The binder covers a surface of an AsnC family transcriptional regulator from Vibrio caribbeanicus where an exposed β-strand runs beside a helix. The strand offers backbone hydrogen bonds, and the helix presents a mix of hydrophobic and charged side chains. All outcomes here are predictions drawn from computed structures of the two proteins together, and nothing was measured.

Target sequence: MDNKDRLIIEALQNNGRIAISELAASLNMSDTPCLRRIRKLEQSGVIRGYKCCLDPKKLGYHVVIHAFVSLKSNSEEAGELFEKSIVNIPQVTECSVIIGHHDYLIKVVAKDLAHYESLLKKQISTIDCIAKIESTVELKSVFQRSTLPTD

Starting binder, a 90-residue miniprotein: MDREKLRRRIRKLAREEGVSKEVEKEILESADRTVNLFDGDRYRIPLFVFFYNDEGVDRGVLVYLLLFYDEEKGKHDFLVTVESFPRPHN

Predicted complex (target, then binder):
């Protein structure tokens, strides 16, 4: 990956809708070689795809919860059941295996605290391998960074 | 907010529900952290969920904190409440 590829990635990370002519001009190249570099980055998997970024509050999601989950056992079977089940709850936007007193950390977006209570009681609680859940309400989102340094 | 009042309320509820000392400690620590972070007019905050089997019935217990402004006393106050629910099965 050369310096022009790094500049392309930087520009696309900041504006995925940048016009190809604008990007190519900034790199002192024509559109065709710029597009060819982008296609190669996509084919190699450096660029996995393009998605829009959404403001949760404008979609009515006013509450973000970070929840720590402990399973009944440390078996591989319990972990697989949890992971297979939790992925089917669309309000759970992140799920990580962690080291410590809990087994998983999940992020839940909800319309309000009553909605989160309903998700806990009616959906998350159906996952039989869960022993306990500790919820922490996010008071402020300081920042969320989707970009990566490219050197 | 009176943290000792909160702790006494949680201990009382834990005894009434038959919760183990280890689970009681976890609830107290979670409530302590949450109370420090919230300063609002009225909130119902799900803090902690755990599960137990009661004579073949699988049940969940939801612990939550009610934060409110007490109009009669002219200051903020709190309650801790515990609800049990039958654990849903799909």
């Amino acid at each position: 990956m050369d310096n022009k590829d790094r500049l392309i990635i930087e520009a696309l990370q900041n504006n995925g809708r940048i016009a190809i002519s604008e990007l190519a001009a900034s790199l002192n190249m024509s559109d065709t070689p710029c597009l060819r570099r982008i296609r190669k980055l996509e084919q190699s998997g450096v660029i996995r795809g393009y998605k829009c970024c959404l403001d949760p509050k404008k979609l009515g999601y006013h509450v973000v919860i970070h929840a720590f989950v402990s399973l009944k056992s440390n078996s591989e079977e319990a972990g697989e059941l949890f992971e297979k089940s939790i992925v089917n709850i669309p309000q759970v936007t992140e799920c990580s295996v962690i080291i410590g007193h809990h087994d998983y950390l999940i992020k839940v977006v909800a319309k309000d605290l009553a909605h989160y209570e309903s998700l806990l009681k009616k959906q998350i609680s159906t996952i039989d391998c869960i022993a306990k859940i500790e919820s922490t309400v996010e008071l402020k989102s300081v920042f969320q960074r989707s970009t990566l340094p490219t050197d | 907010m009176d943290r000792e009042k909160l702790r006494r309320r949680i201990r009382k509820l834990a005894r009434e529900e038959g919760v183990s000392k280890e689970v009681e400690k976890e609830i107290l620590e979670s409530a302590d952290r949450t109370v420090n972070l919230f300063d609002g007019d009225r909130y119902r905050i799900p803090l902690f969920v755990f599960f137990y089997n009661d004579e073949g019935v699988d049940r969940g217990v939801l612990v939550y904190l009610l934060l409110f402004y007490d109009e009669e006393k002219g200051k903020h106050d709190f309650l801790v409440t515990v609800e049990s629910f039958p654990r849903p099965h799909n």

Below, K72 and all residues numbered above 100 belong to the target, and the rest to the binder. In the starting model, the binder's first strand paired with the target strand through L47, V49 and F51. Its second helix lay over the target's K132, E134 and L139, while its other strands and its tail met the target helix. Each step was built on, and compared with, the best design so far, called the incumbent.

Step 1, L37→F with R87→K, ranked lower than the starting design. The model could not place the variant with confidence. L37, in the second helix, had rested against the target's L139, and R87, in the tail, had hydrogen-bonded to the backbone of S125, I127 and I130. A bulkier ring may have fitted poorly, and lysine offers fewer hydrogen bonds than arginine, but the two effects could not be separated.

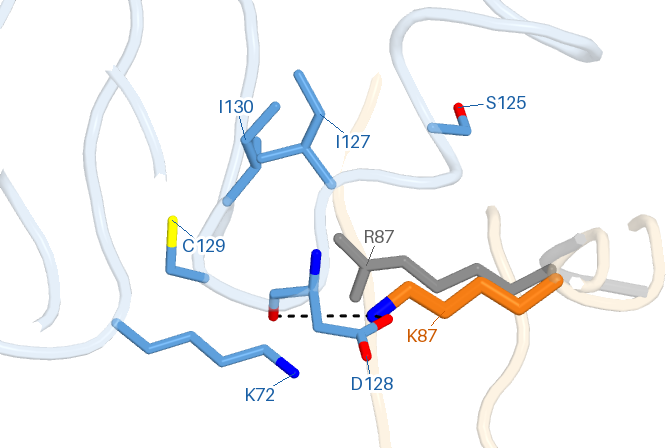
R87→K beside the target's S125, I127, D128 and I130, with the old side chain gray, the new one orange and target residues blue. These views use one predicted model apiece and draw its polar contacts as dashes; a bond that most other predictions lack is treated as absent in the text.

In step 2, F38→V and P88→Y were predicted to be damaging, and no reliable complex emerged. F38 had covered the target's V137 and L139, which a small valine might not reach. P88 had nestled against K122, S125 and T126, where tyrosine would add bulk and remove proline's rigidity.

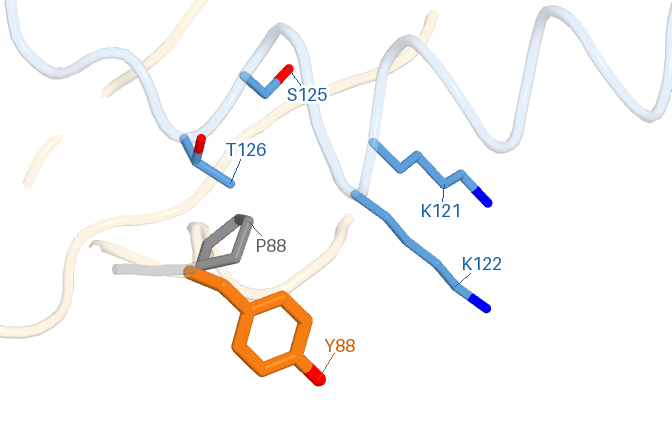
P88→Y near the target's K121, K122, S125 and T126.

Step 3 combined R33→Q, F50→H, F51→E and P88→D, and was predicted to be tolerated, with about the same rank. Q33 lost the salt bridge to E134, D88 only grazed T126, and E51 left the spot where phenylalanine had met S125, I130 and A131. The binder moved, however, and H50 took over the backbone pairing with A131 while hydrogen-bonding to the backbone of S125 and I130. This new arrangement may have offset the losses. The starting design remained the incumbent.

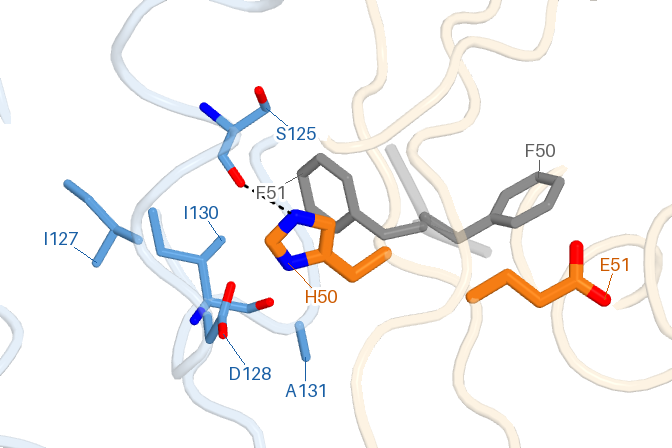
F50→H and F51→E near the target's S125, D128, I130 and A131, with the old binder laid onto the new pose.

With S30→A and F85→G, step 4 underperformed in silico. Its placement was uncertain. S30 had touched E134 from the second helix, and F85, on the third strand, had lain against K121 and S125. Glycine removes that ring entirely and favors strands poorly, which could account for the decline.

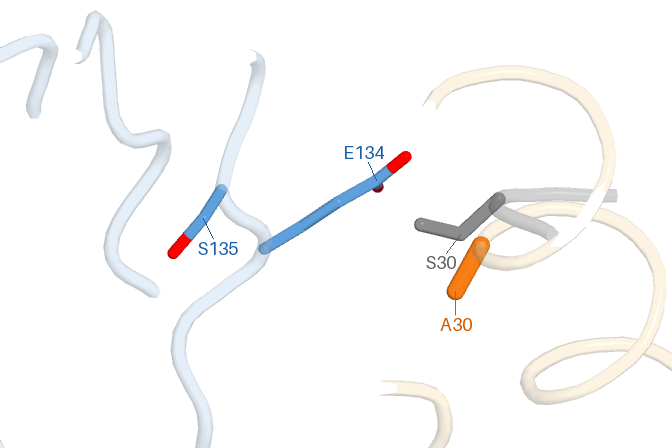
S30→A near the target's E134 and S135, with the variant laid onto the earlier pose.

Step 5 made E26→Y, F50→Y, F51→K and F85→V, and was less likely to bind, by the model. No dependable binding mode was found. F50 had been marginal to the interface, but the other edits removed the salt bridge from E26 to K132 and both rings that had flanked the target's S125. Their combined loss may have been too much.

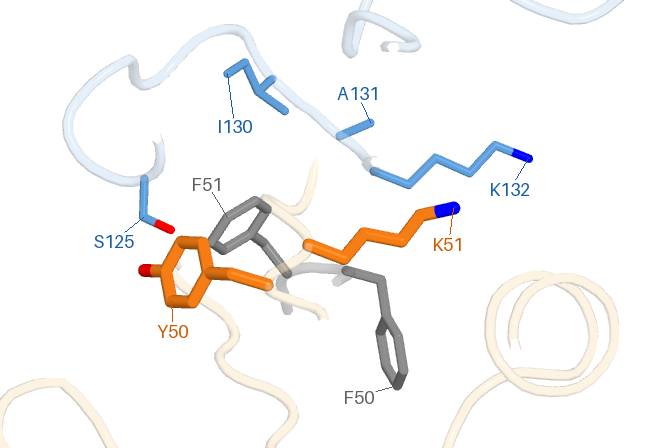
F51→K and F50→Y near the target's S125, I130, A131 and K132, with the variant laid onto the earlier pose.

L37→N, R44→K, L62→I and R87→K, in step 6, left the ranking about level. N37 kept only a faint contact with L139, K44 gave up the salt bridge to E117, and I62, on the second strand, retained K121 but not E117. K87 traded arginine's backbone hydrogen bonds for a salt bridge with D128. Those original contacts were apparently dispensable in this setting, and lysine at 87 alone seemed an unlikely explanation for step 1. The edits were not kept.

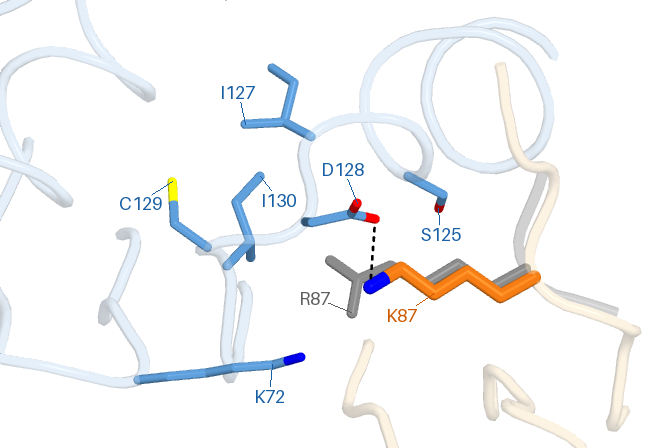
R87→K among the target's K72, S125, I127, D128 and I130.

Step 7, made of S30→N, V49→R, F51→G and L62→V, ranked lower. The model settled on no clear complex. V49 had paired with the backbone of I133 and pressed against L120, so arginine put a long, charged chain at a hydrophobic spot. Removing the ring at 51 and shortening L62 probably thinned the same patch, while the effect of N30 near E134 was unknown.

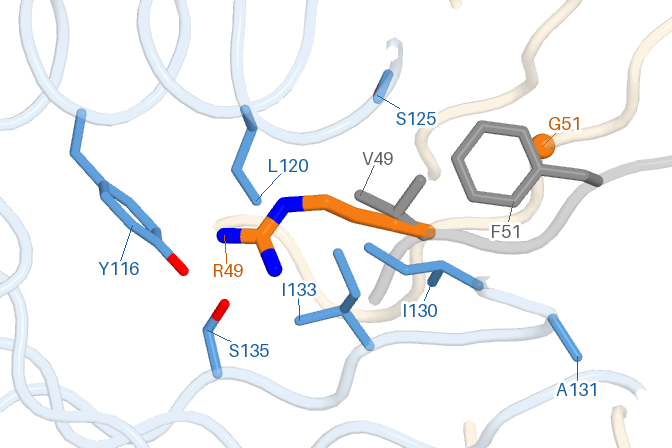
V49→R and F51→G near the target's L120, S125, I130 and I133, with the variant laid onto the earlier pose.

The pair E26→L and F51→R underperformed in step 8, again without a trustworthy placement. Leucine could not keep the salt bridge to K132, and arginine brought a charge toward I130 and A131. Since glutamate at 51 had been tolerated when the binder rearranged, a charge there seemed risky rather than forbidden.

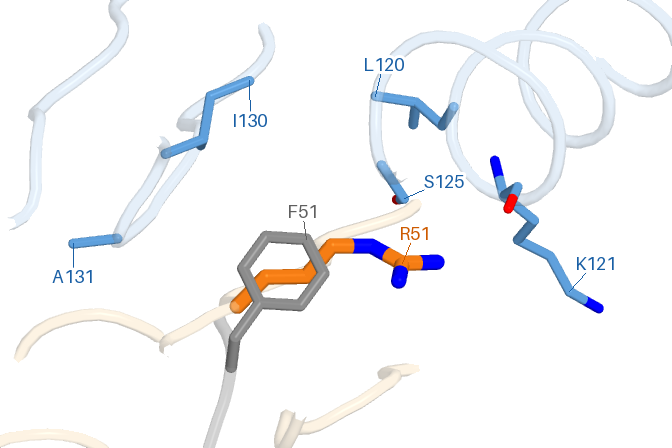
F51→R near the target's L120, K121, S125 and I130, with the variant laid onto the earlier pose.

Step 9 introduced Y43→W, F51→Y, L62→I and Y64→V, and ranked far higher. Y51 preserved the ring's contacts with S125, I130 and A131 and the backbone pairing, and added a hydrogen bond to S125. Tyrosine plausibly suited a site that is partly hydrophobic and partly polar. I62 now reached L120 and L47 gained Y116, while W43 and V64 stayed peripheral. The salt bridge from E26 to K132 disappeared, suggesting it was not essential. No edit could be credited alone, and all four passed into the new incumbent.

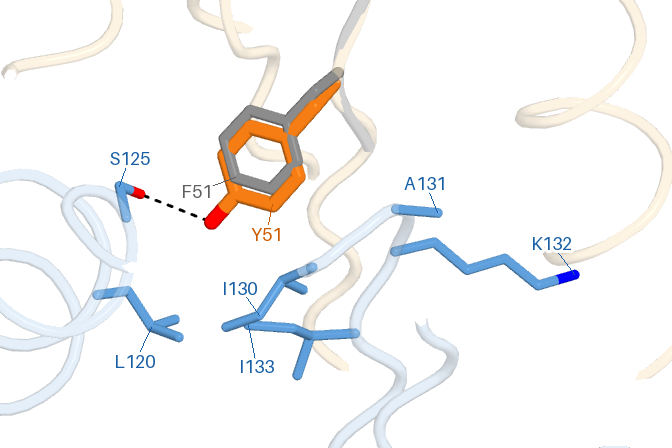
F51→Y among the target's L120, S125, I130, A131 and I133.

In step 10, L47→Y, V49→D, F85→Q and P88→S were predicted to be severely damaging. The binder slid along the target strand, so that position 47 paired with V137 instead of S135, and 49 with S135 instead of I133. Y47 hydrogen-bonded to E117, but D49 sat against Y116 with its negative charge near that same glutamate, a likely penalty. Q85 still touched K121, S88 mostly let go of the target helix, and Y51 lost its hydrogen bond to S125.

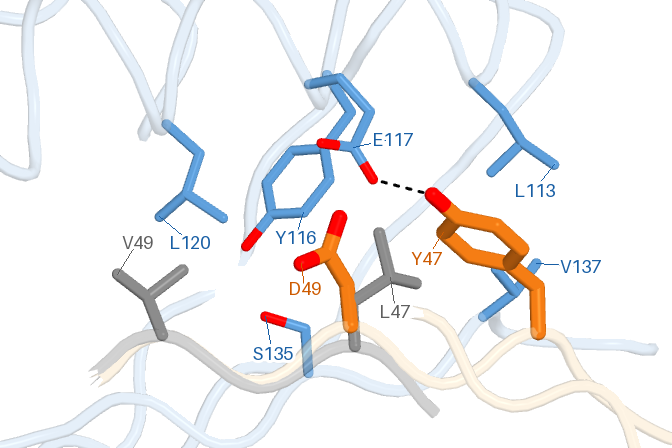
L47→Y and V49→D near the target's Y116, E117, S135 and V137, with the old binder laid onto the new pose.

Step 11, with S30→E, W43→E, V64→L and F85→L, was much less likely to bind, by the model. The complex could not be modeled convincingly. S30 had hydrogen-bonded to E134 in the incumbent, and a glutamate there would be expected to repel it. Leucine at 85 lacked the flat ring that had met K121 and S125. Positions 43 and 64 had made only slight contact.

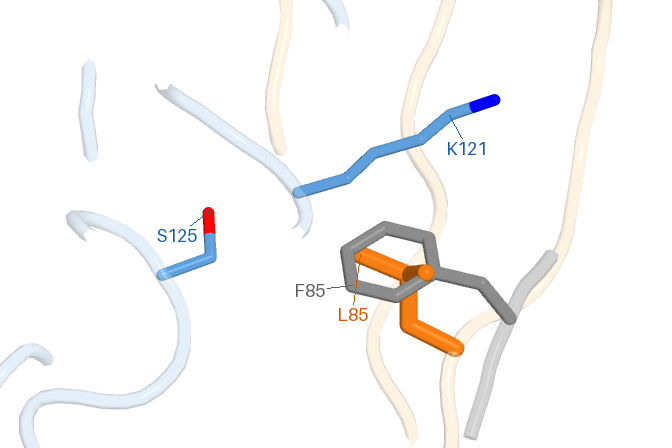
F85→L beside the target's K121 and S125.

L47→I and D58→M made step 12 underperform by a wide margin, with no well-defined complex. L47 had touched L113 and Y116 while pairing with S135, and isoleucine's branch next to the backbone may have fitted badly there. Removing D58 should have eased repulsion from the target's D128, so the contacts did not readily explain so large a drop.

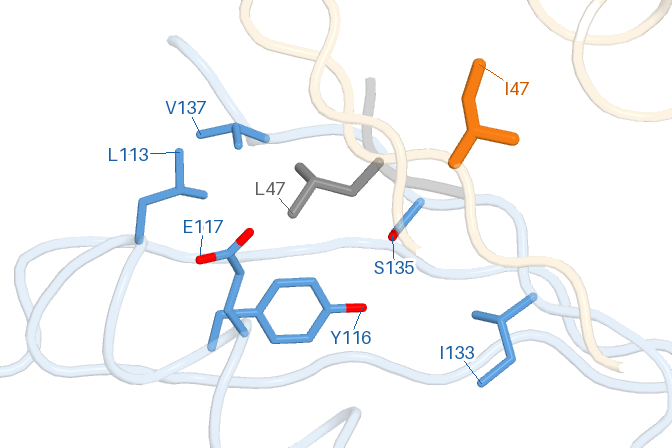
L47→I near the target's L113, Y116 and S135, with the variant laid onto the earlier pose.

Step 13 changed the tail with P86→K and R87→K, and outperformed the incumbent in silico. Position 86 made no lasting contact before or after. K87 kept the backbone hydrogen bond to S125 but dropped those to I127 and I130. Meanwhile, Y51 moved its hydrogen bond from S125 to the backbone of L120, V49 gained contact with I133, and E26 regained K132. Losing the proline may have let the tail and sheet settle differently, though neither edit was tested alone. Both were carried forward.

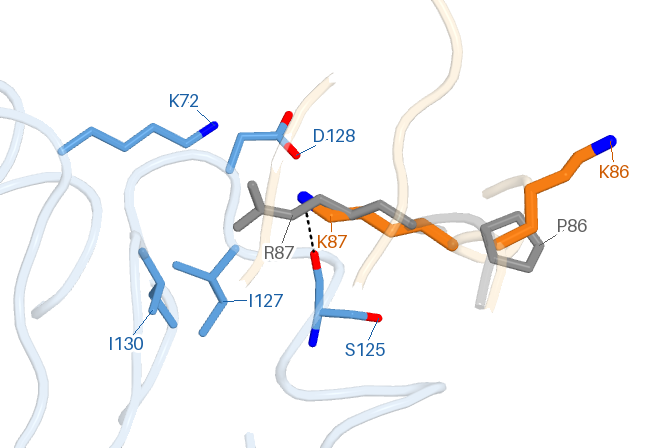
R87→K and P86→K near the target's K72, S125, I127 and D128.

Step 14, comprising P46→G, L47→F, F50→L and I62→V, ranked lower. F47 actually broadened its contacts, adding L113, E117 and L120 to Y116. The shorter V62, though, lost E117 and L120 and held only K121. G46 and L50 touched what their predecessors had. Poorer filling at 62 or a looser loop at 46 may have outweighed the larger ring.

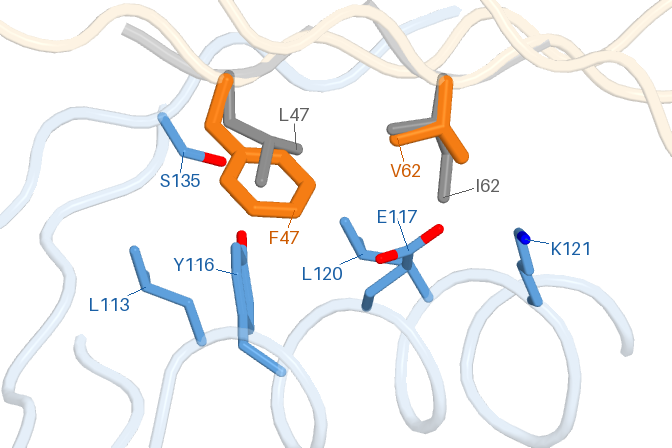
L47→F and I62→V against the target's L113, Y116, E117, L120 and K121.

E26→D, R33→M, F48→I and F50→E were predicted to be tolerated in step 15, with no clear change in rank. The salt bridges from the second helix to K132 and E134 both vanished, I48 only brushed S135, and E50 came near the similarly charged E134. The binder also slipped along the strand, with V49 now pairing with S135 and touching Y116. Contacts on this side of the sheet thus appeared negotiable. The incumbent stayed.

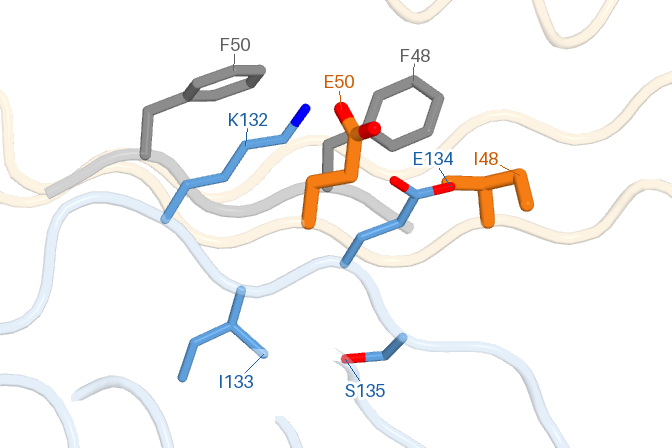
F50→E and F48→I along the target's K132, E134 and S135, with the old binder laid onto the new pose.

Step 16 applied E26→L, I62→K, F85→K and K87→L, and ranked far lower. The model found no convincing way to seat it. I62 and F85 had both lain against the target's K121, so two lysines there probably brought repulsion along with poorer hydrophobic cover. The leucines also removed the side chains that had bonded to K132 and S125.

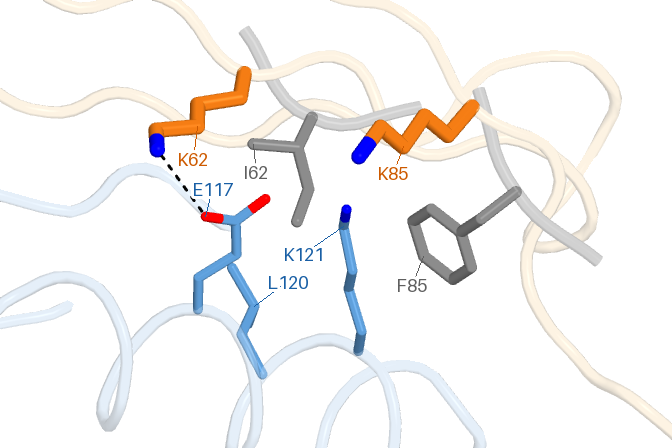
I62→K and F85→K near the target's E117, L120 and K121.

In step 17, W43→Y and V82→I were predicted to be advantageous, and the variant became the incumbent. W43 had only grazed L139, and neither the restored tyrosine nor I82, on the third strand, held any contact with the target. The binder nevertheless moved, and L47 left Y116 and S135 to pair with V137. The effect was presumably indirect, and the edited residues' contacts did not explain it. A similar slide had accompanied step 10, so the new alignment alone was no guarantee of improvement.

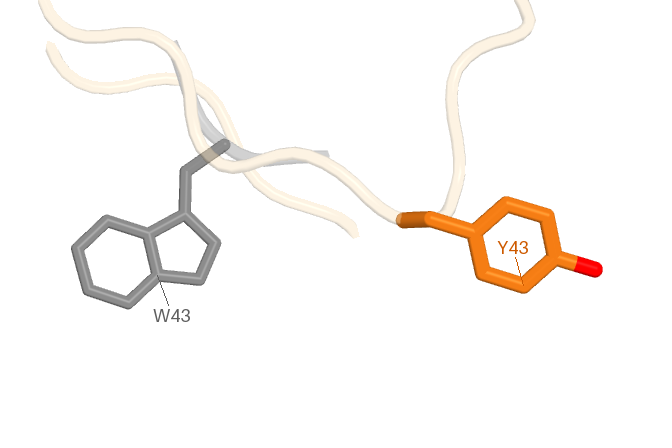
W43→Y with the old binder laid onto the new pose and no target residue close enough to be drawn.

The design from step 17 was the best overall and ranked far higher than the start, with a confidently predicted interface. Its net edits were F51→Y, L62→I, Y64→V, V82→I, P86→K and R87→K.

Final binder: MDREKLRRRIRKLAREEGVSKEVEKEILESADRTVNLFDGDRYRIPLFVFYYNDEGVDRGVIVVLLLFYDEEKGKHDFLVTIESFKKPHN

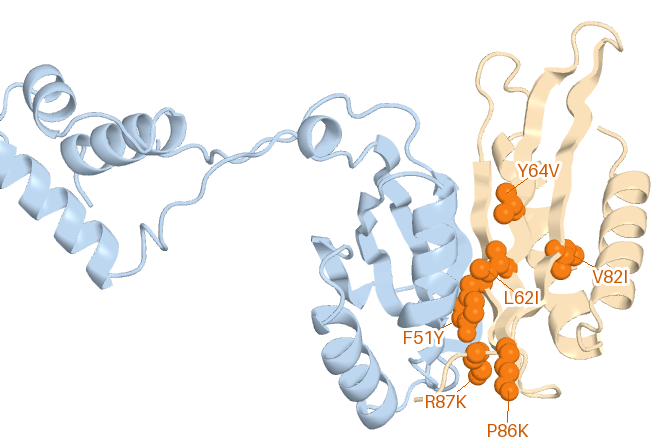
The final complex, with the target pale blue, the binder pale orange and the side chains that differ from the start shown as orange spheres.

For this target, the predictions favored a binder strand that extends the target's sheet and turns hydrophobic side chains toward its helix. In the final model, binder residues L47, V49, Y51 and N53 paired with the target's V137, S135, I133 and A131, respectively. The preferred side chains were leucine at 47 against L113 and V137, a compact hydrophobe at 49 against Y116, and tyrosine at 51 among L120, S125, I130 and I133. Isoleucine at 62 and phenylalanine at 85 covered L120, K121 and S125, with P88 against T126. Salt bridges from E26 to K132, R33 to E134, E55 to K72 and E83 to K121 lined the rim, although the first two could be lost without a clear predicted cost.

The predictions argued against a charge at 49, a positive residue or glycine at 51, valine or lysine at 62, and any of the replacements tried for L47 or F85. They also disfavored placing like charges beside the target's E117 and K121, and glutamate at 30 facing E134. Because every step changed several residues, these preferences remained inferences from groups of edits.